The target is a GCN5-related N-acetyltransferase from Enterobacterales.

Target sequence: MTALTLADHLWQRDDFIISTERQRLDVDWIHYQLAERSYWAKGQPRAKTERAIAGSLPFGLYQQNQQIGFARLITDYTRFGWLCDVIIDENWRGHGLGSWLATCVRAHPELLTVHRWMLSTNDAHQLYQRLGWRVVQDPHKLMEFPLS

Starting nanobody, numbered sequentially along the chain: QVQLQESGGGLVQAGGSLRLSCAASGHTSSIEGVGWFRQAPGKEREFVGAINLKTGITSYADSVKDRFTISRDNAKNTVYLEMNNLKPEDTAVYYCAAVVVRPVGPGDYEPYYYWGQGTQVTVSS

Modelled complex:
């Protein structure tokens, strides 16, 4: 099925579209959101944004051909998925679009074998908990390499 | 084991509609998703759309956006592809495929695909 061609996928709800098509991405908008408006990537150079997009599975959210949302998944398509850089345009928050975006990421047909899904958030716990995510139950099973 | 049978293909004029069926039999409770693919003569098989059977969420190739809809009837173990506003470039053999996620070790899984035999759709101008 999905292993025969590496096809792009499109989801629709009303006049909104989510798409994995890289040529549809508004990289100027994504970079602005990450470098100027995010708390986690403030000040990052454009080249870092582009490299991050290239190294992950990107999801753009659009309304009438205007990009108003973004997410990317760091994944090997088999075991692990790290959901990051989830952004909804500030004028479109509160419309359920972040929940829909996260749901489509989880429903992607090429990710059916991925059984370890993770993300980090400072302020969106309720959104993700309503979608079935939970705070890590046994943090002792996770190791990190401290760089400072 | 899963067996799939497509039906509903045929000849239709441009602008017309068809509904394809993908009937599943055998161990159908193990199916995680169903995809539709098509292959025109001399071309590679291309993705059309898919449904996640756990969530009901559908996704599509951009080329069929707004024209094709996938739905399902769980009681009949059947997935449908409703094709509207058909164009000559939609002419192809249409296949459905079911994916089953199989364990291959502790905490390790692989996808396994079952394919139907295909049904011809021909759109005349």
């Amino acid at each position: 099925m999905t292993a025969l061609t590496l096809a792009d996928h499109l989801w629709q709800r009303d006049d909104f579209i989510i798409s994995t098509e890289r040529q549809r991405l508004d990289v100027d908008w994504i970079h602005y959101q990450l470098a100027e408006r995010s708390y986690w990537a403030k000040g990052q150079p454009r080249a870092k944004t582009e490299r991050a997009i290239a190294g992950s599975l990107p999801f753009g959210l659009y309304q009438q051909n205007q990009q108003i949302g973004f997410a990317r998944l760091i994944t090997d398509y088999t075991r692990f998925g790290w959901l990051c850089d989830v952004i909804i345009d500030e004028n479109w928050r509160g419309h359920g679009l972040g929940s829909w975006l996260a749901t489509c990421v989880r429903a992607h047909p090429e990710l059916l074998t991925v059984h370890r899904w993770m993300l980090s958030t400072n302020d969106a716990h309720q959104l993700y908990q309503r979608l079935g995510w939970r705070v890590v139950q046994d943090p002792h099973k996770l190791m990190e390499f401290p760089l400072s | 084991q899963v067996q799939l049978q497509e039906s509903g293909g045929g000849l239709v004029q441009a602008g017309g509609s068809l509904r394809l069926s993908c009937a599943a039999s055998g161990h159908t409770s193990s199916i995680e998703g169903v995809g539709w693919f098509r292959q025109a003569p001399g071309k590679e098989r291309e993705f059309v759309g898919a449904i996640n059977l756990k969530t009901g969420i559908t996704s599509y190739a951009d080329s069929v956006k707004d024209r094709f809809t996938i739905s399902r009837d769980n009681a009949k173990n059947t997935v449908y592809l409703e094709m509207n506003n058909l164009k000559p470039e939609d002419t192809a053999v249409y296949y459905c495929a079911a994916v089953v996620v199989r364990p291959v070790g502790p905490g390790d899984y692989e996808p396994y695909y079952y394919w139907g035999q295909g049904t011809q759709v021909t759109v005349s101008s």

No experiment stands behind the structures or binding outcomes given here; all are computed predictions.

## Trial 1

D108E+P111I+Y113P leaves the nanobody's predicted hold on the target far looser than at the start. In the starting CDR3, D108 forms a salt bridge with target R79, P111 rests on target T113, and Y113 lies against target M1 and A3. The variant cannot be placed reliably, so its contacts offer no explanation.

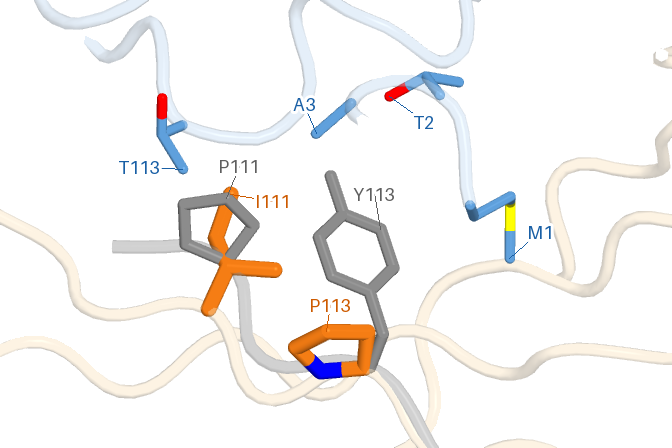
P111I and Y113P near target M1, A3 and T113, overlaid on the earlier pose, with old side chains gray, new ones orange and target residues blue. Throughout, dashed lines are the polar contacts of just the one model drawn; some don't hold up in repeat predictions, and the text doesn't count them.

## Trial 2

Predicted binding drops sharply with Y109F+Y113G, and the starting design remains the current lead. The swaps remove the hydroxyl from Y109, which contacts target H115, and the whole side chain from Y113. Glycine may also make CDR3 more flexible, but the variant has no dependable pose to confirm this.

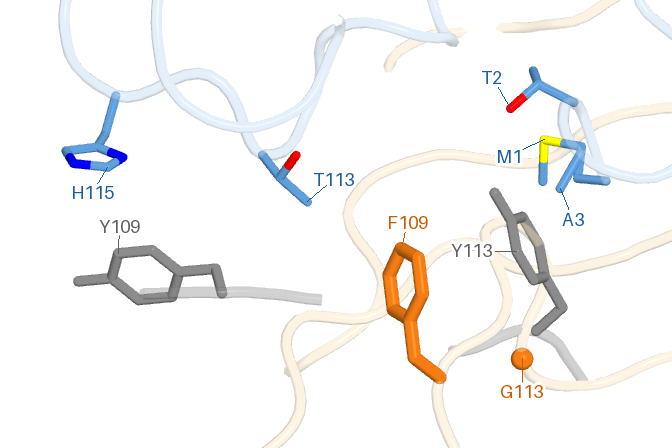
Y109F and Y113G on the earlier pose, near target M1, A3, T113 and H115.

## Trial 3

With G33T+I57T+T58S, the modelled hold loosens greatly. Of the three original residues, only I57 in CDR2 makes a firm contact, with A107 on a target helix. Threonine makes that position more polar, although the uncertain docking leaves the cause open.

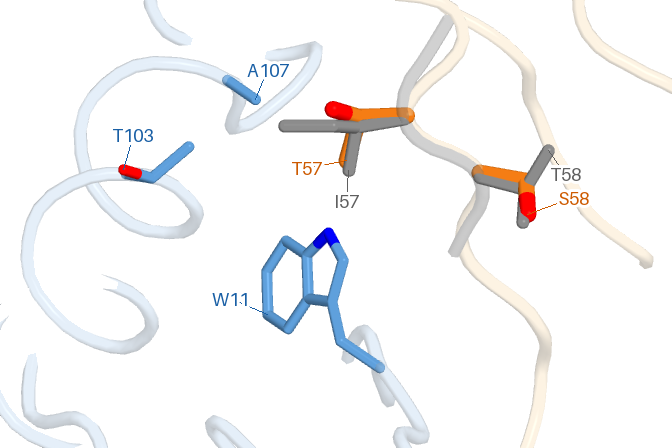
I57T and T58S on the earlier pose, near target W11, T103 and A107.

## Trial 4

Predicted binding strength for S59I+G107F is far below that of the current lead. S59 in CDR2 hydrogen-bonds to target H9 and sits against target W11, while the backbone of G107 in CDR3 bonds to target H115. Both swaps add hydrophobic bulk at small residues, and no trustworthy complex emerges.

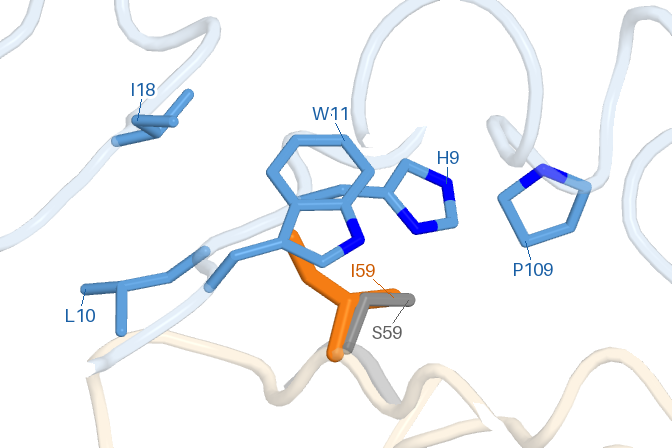
S59I on the earlier pose, near target H9, W11 and P109.

## Trial 5

The S59K+V101A+Y113H variant's engagement with the target is expected to fade severely. A long, charged lysine replaces the serine beside target H9, alanine trims a CDR3 valine that covers target L112 and T113, and histidine replaces the tyrosine near target M1. The pose is too uncertain to separate these effects.

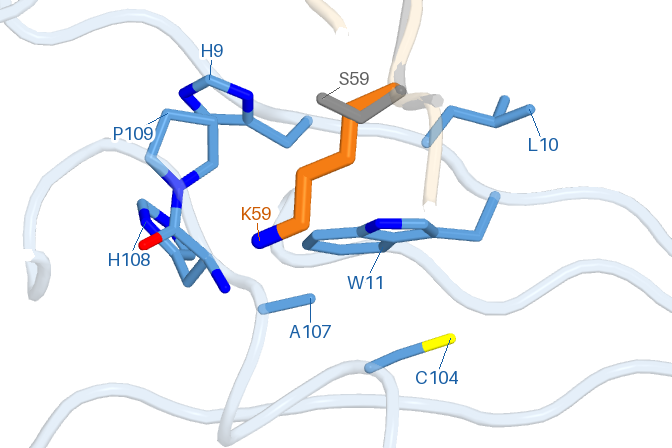
S59K on the earlier pose, near target H9, W11, A107 and P109.

## Trial 6

G56D+I57V+G107D leaves the predicted hold tighter, and this variant becomes the current lead. In CDR2, V57 keeps the contact with target A107, and position 56 makes no lasting contact before or after. D107 loses the backbone bond to target H115 in this model and only grazes target R79 and R116. An acidic side chain may suit those arginines, but the contacts do not clearly explain the gain.

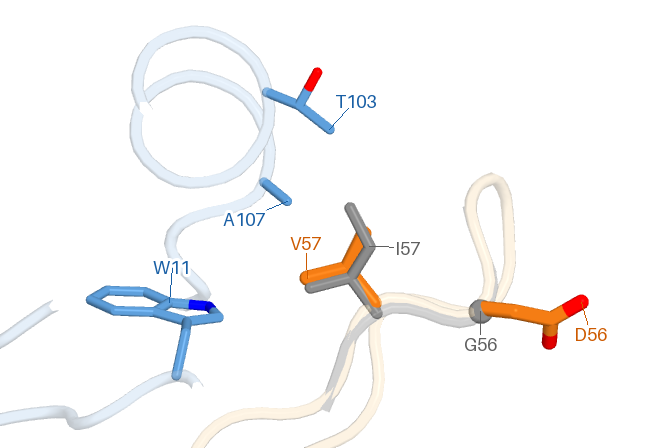
I57V and G56D, with target W11, T103 and A107.

## Trial 7

Predicted binding goes up with G33A+T58A, and both swaps are carried forward. Before and after, CDR1 position 33 only brushes target L112, and CDR2 position 58 only brushes target L10 and W11. Elsewhere, binder N52 gains a hydrogen bond to the backbone of target A107, while binder W115 leaves target M1. The benefit may therefore be indirect, through the way the loops settle.

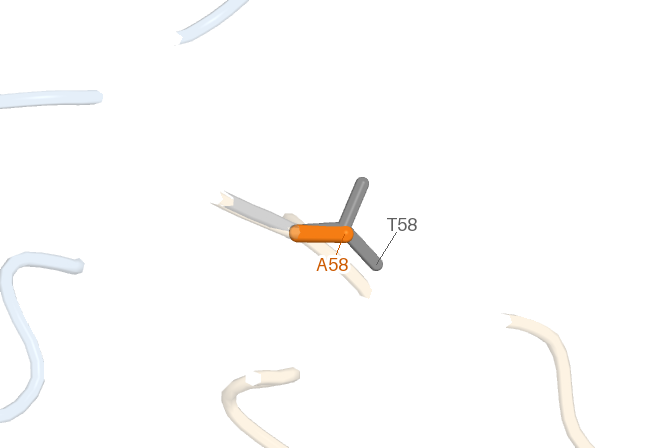
T58A, with no target residue close enough to be drawn.

## Trial 8

With S59N+V99L, the computed hold loosens markedly. N59 still bonds to target H9 and now reaches target P109, while L99 in CDR3 keeps the contact with target L112. However, binder N52 loses its bond to target A107, binder Y109 leaves target T113, and binder K65 approaches the like-charged target R24. The larger side chains may shift the nanobody, at a cost that a new salt bridge from binder D107 to target R116 does not repay.

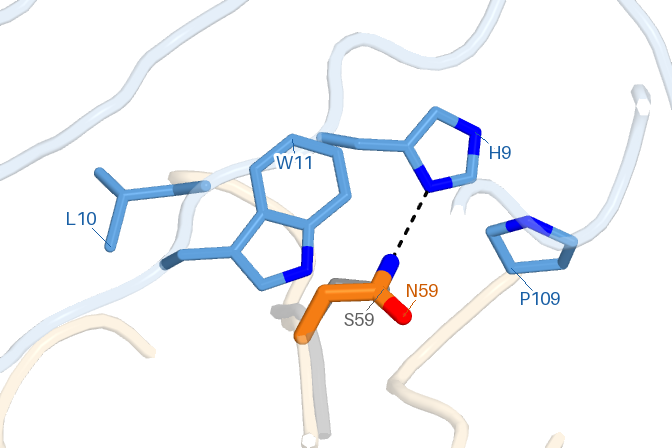
S59N, with target H9, L10, W11 and P109.

## Trial 9

Predicted binding strength for T55F is higher than for the current lead, which it replaces. The CDR2 threonine hardly reaches target A107, whereas phenylalanine lies across target T103, R106 and A107. The ring probably helps by burying more of this helix face. The gain comes even though binder V57 leaves target A107 and binder K54 nears the like-charged target R106.

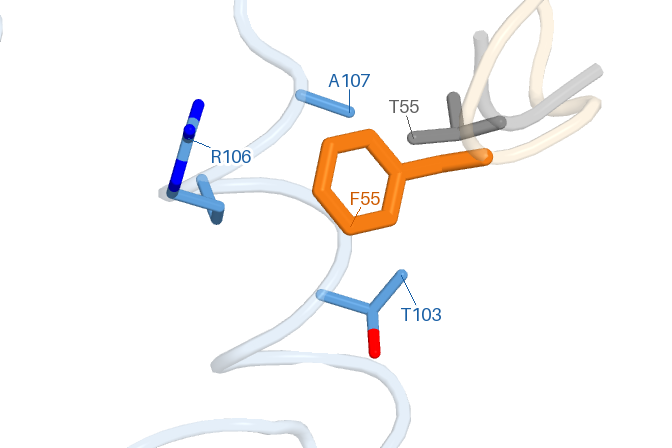
T55F, with target T103, R106 and A107.

## Trial 10

The Y113D variant's predicted engagement remains about steady, so the current lead is kept. Binder Y113 now rests on target L4, and aspartate trades that contact for a glancing one with target M1. Binder F55 also loses target T103, while binder V57 regains target A107. The tyrosine's contact appears dispensable.

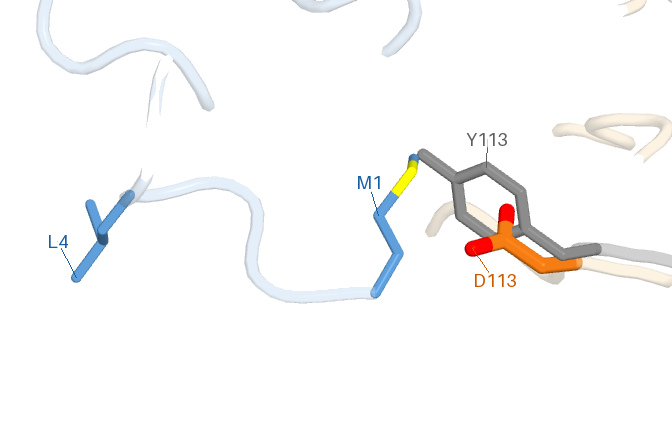
Y113D, with target M1 and L4.

## Trial 11

N52S+S59F leaves the modelled hold far looser. The shorter S52 loses the bond to the backbone of target A107. F59 touches target H9, W11 and P109 but cannot keep the serine's hydrogen bond. Binder F47 loses target A7 and H9, and binder A50 loses target P109, suggesting that the ring pushes its neighbours off the target.

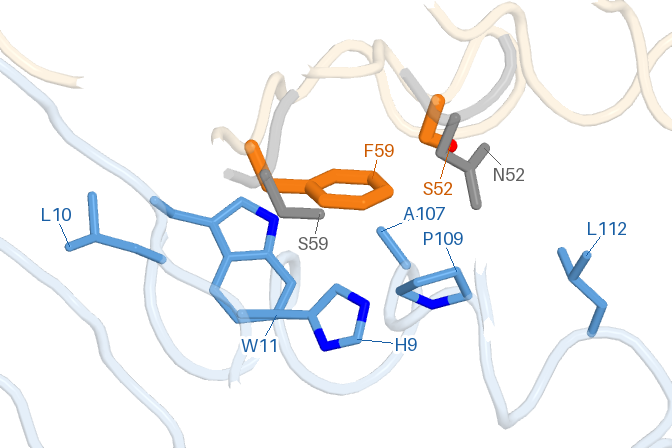
S59F and N52S, with target H9, W11, A107 and P109.

## Trial 12

Predicted binding stays roughly where it is with E32R+V99I+P111A, and the swaps are not kept. Position 32 in CDR1 only skims target L112 with either charge, and I99 covers that leucine as valine does. A111 largely gives up target T113, while binder W115 regains target M1. This region appears fairly tolerant.

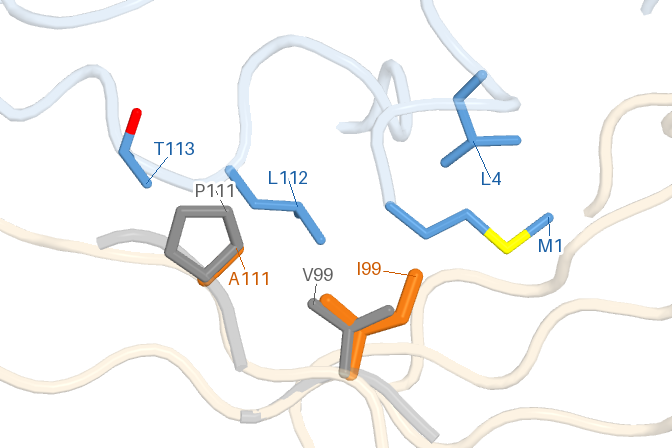
V99I and P111A, with target M1, L4, L112 and T113.

## Trial 13

With E110S, the predicted hold is essentially unchanged, and the current lead stays. Both glutamate and serine at this CDR3 position make only marginal contact with target T113, so the charge seems to contribute little.

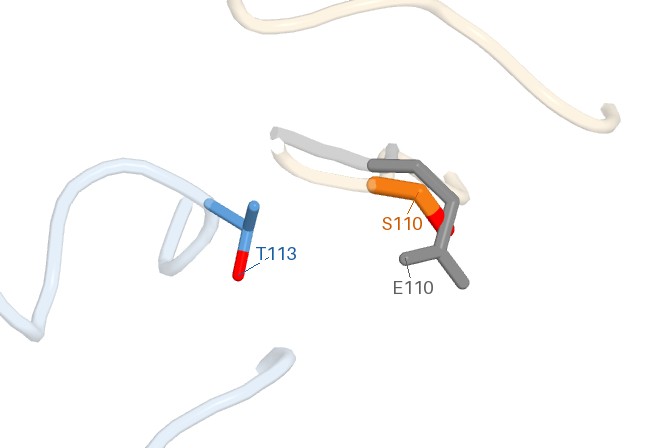
E110S, with target T113.

## Trial 14

Computed binding strength for V57I+V101L+Y109T is about level with the current lead, which is retained. Binder position 57 moves from target W11 to target T103, which binder F55 gives up. L101 keeps target L112, but both it and T109 lose firm contact with target T113, and T109 also leaves target H115. These CDR3 contacts may matter little, or the swaps may offset one another.

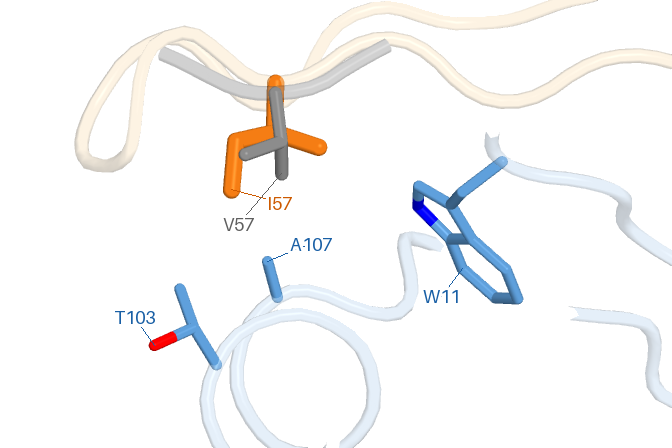
V57I, with target W11, T103 and A107.

## Trial 15

The F55V+S59T+E110S variant's engagement is predicted to fade. V55 no longer reaches target R106, and T59 hydrogen-bonds to target W11 in place of H9. Binder N52 loses its bond to target A107, and binder F47 and A50 lose target A7 and P109, respectively, though a few contacts form elsewhere. Because E110S is neutral alone, one or both CDR2 swaps probably cause the decline.

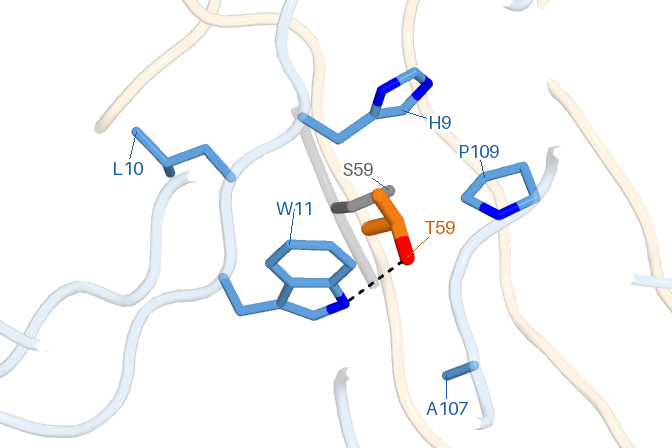
S59T, with target H9, W11, A107 and P109.

## Trial 16

N52T+Y113F leaves the predicted hold much as it was, and neither swap is adopted. T52 preserves both the contact with target A107 and the bond to its backbone, so threonine appears able to stand in for asparagine. F113 loses target L4, again suggesting that this contact is optional.

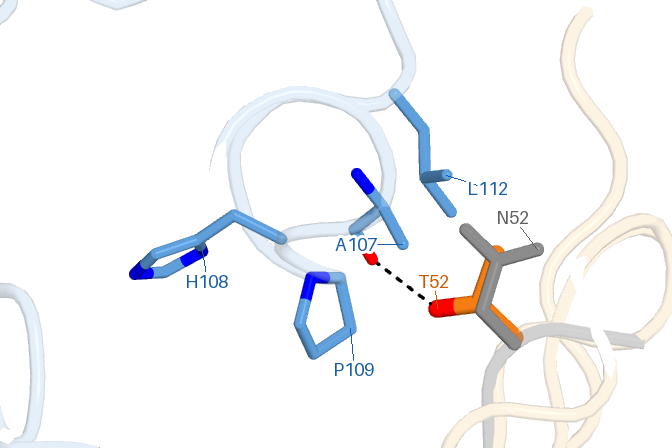
N52T, with target A107, H108, P109 and L112.

## Trial 17

Predicted binding goes down with F55T+A58P+D107G. T55 touches only target A107, giving up T103 and R106. P58 stays marginal, like the alanine, though binder V57 shifts from target W11 to A107. In the current lead, D107 both contacts target H115 and bonds to it through the backbone; glycine keeps only the bond. Losing the ring at position 55 is a likely contributor, given its isolated benefit in trial 9.

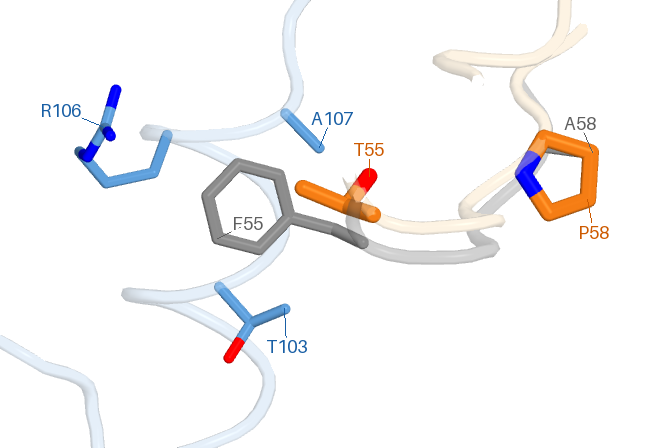
F55T and A58P, with target T103, R106 and A107.

## Trial 18

With S59Y+Y113I, the modelled hold loosens drastically. Y59 touches target H9, W11 and P109 but forms no hydrogen bond, and binder F47 and A50 lose the same contacts as with S59F. Binder K65 nears target R24, and I113 moves from target L4 to M1 and A3. Since position 113 tolerates aspartate and phenylalanine, crowding at position 59 is the likelier cause.

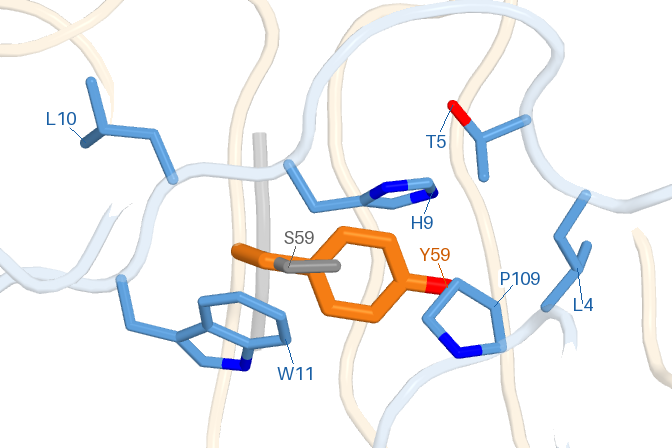
S59Y, with target H9, L10, W11 and P109.

## The resulting design

The best design is that of trial 9, which carries G33A+T55F+G56D+I57V+T58A+G107D. It is predicted to bind far better than the starting nanobody, with a confidently modelled interface.

Final sequence: QVQLQESGGGLVQAGGSLRLSCAASGHTSSIEAVGWFRQAPGKEREFVGAINLKFDVASYADSVKDRFTISRDNAKNTVYLEMNNLKPEDTAVYYCAAVVVRPVGPDDYEPYYYWGQGTQVTVSS

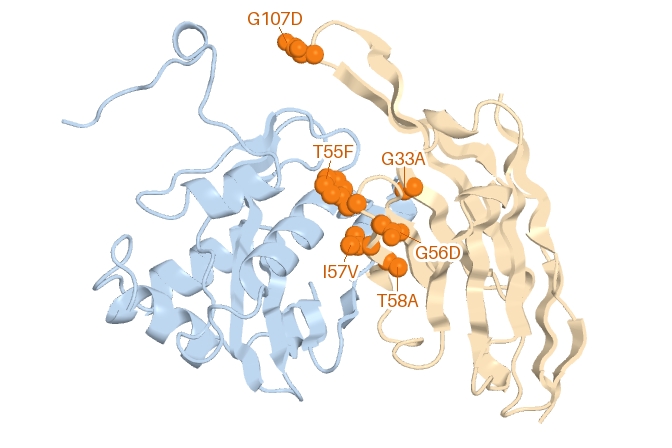
The final complex, with the target pale blue, the nanobody pale orange and side chains that differ from the start as orange spheres.

## What the target wants from a binder

In CDR2, the predictions favor a large aromatic side chain at position 55, covering the target helix at T103, R106 and A107. They also favor asparagine or threonine at 52, bonding to the backbone of target A107, and a small serine at 59, bonding to target H9 beside W11. Alanine at binder positions 33 and 58 helps as a pair, as does the combination of D56, V57 and D107.

In CDR3, the favored design sets aliphatic residues at 99 and 101 against target L112, and an aspartate at 108 against target R79. Its framework also carries the modelled interface: binder F37 and F47 cover target L4, Y60 pairs with the backbone of target L10, D62 forms a salt bridge with target R24, and D66 bonds to target Q12. These framework residues are never varied, so their importance is untested. Binder positions 110 and 113 accept some substitutions with little predicted effect.

The predictions argue against shrinking F55, losing the hydrogen bond from position 52, and above all enlarging S59. Every variant that replaces this serine is predicted to bind less well, although each also carries other swaps.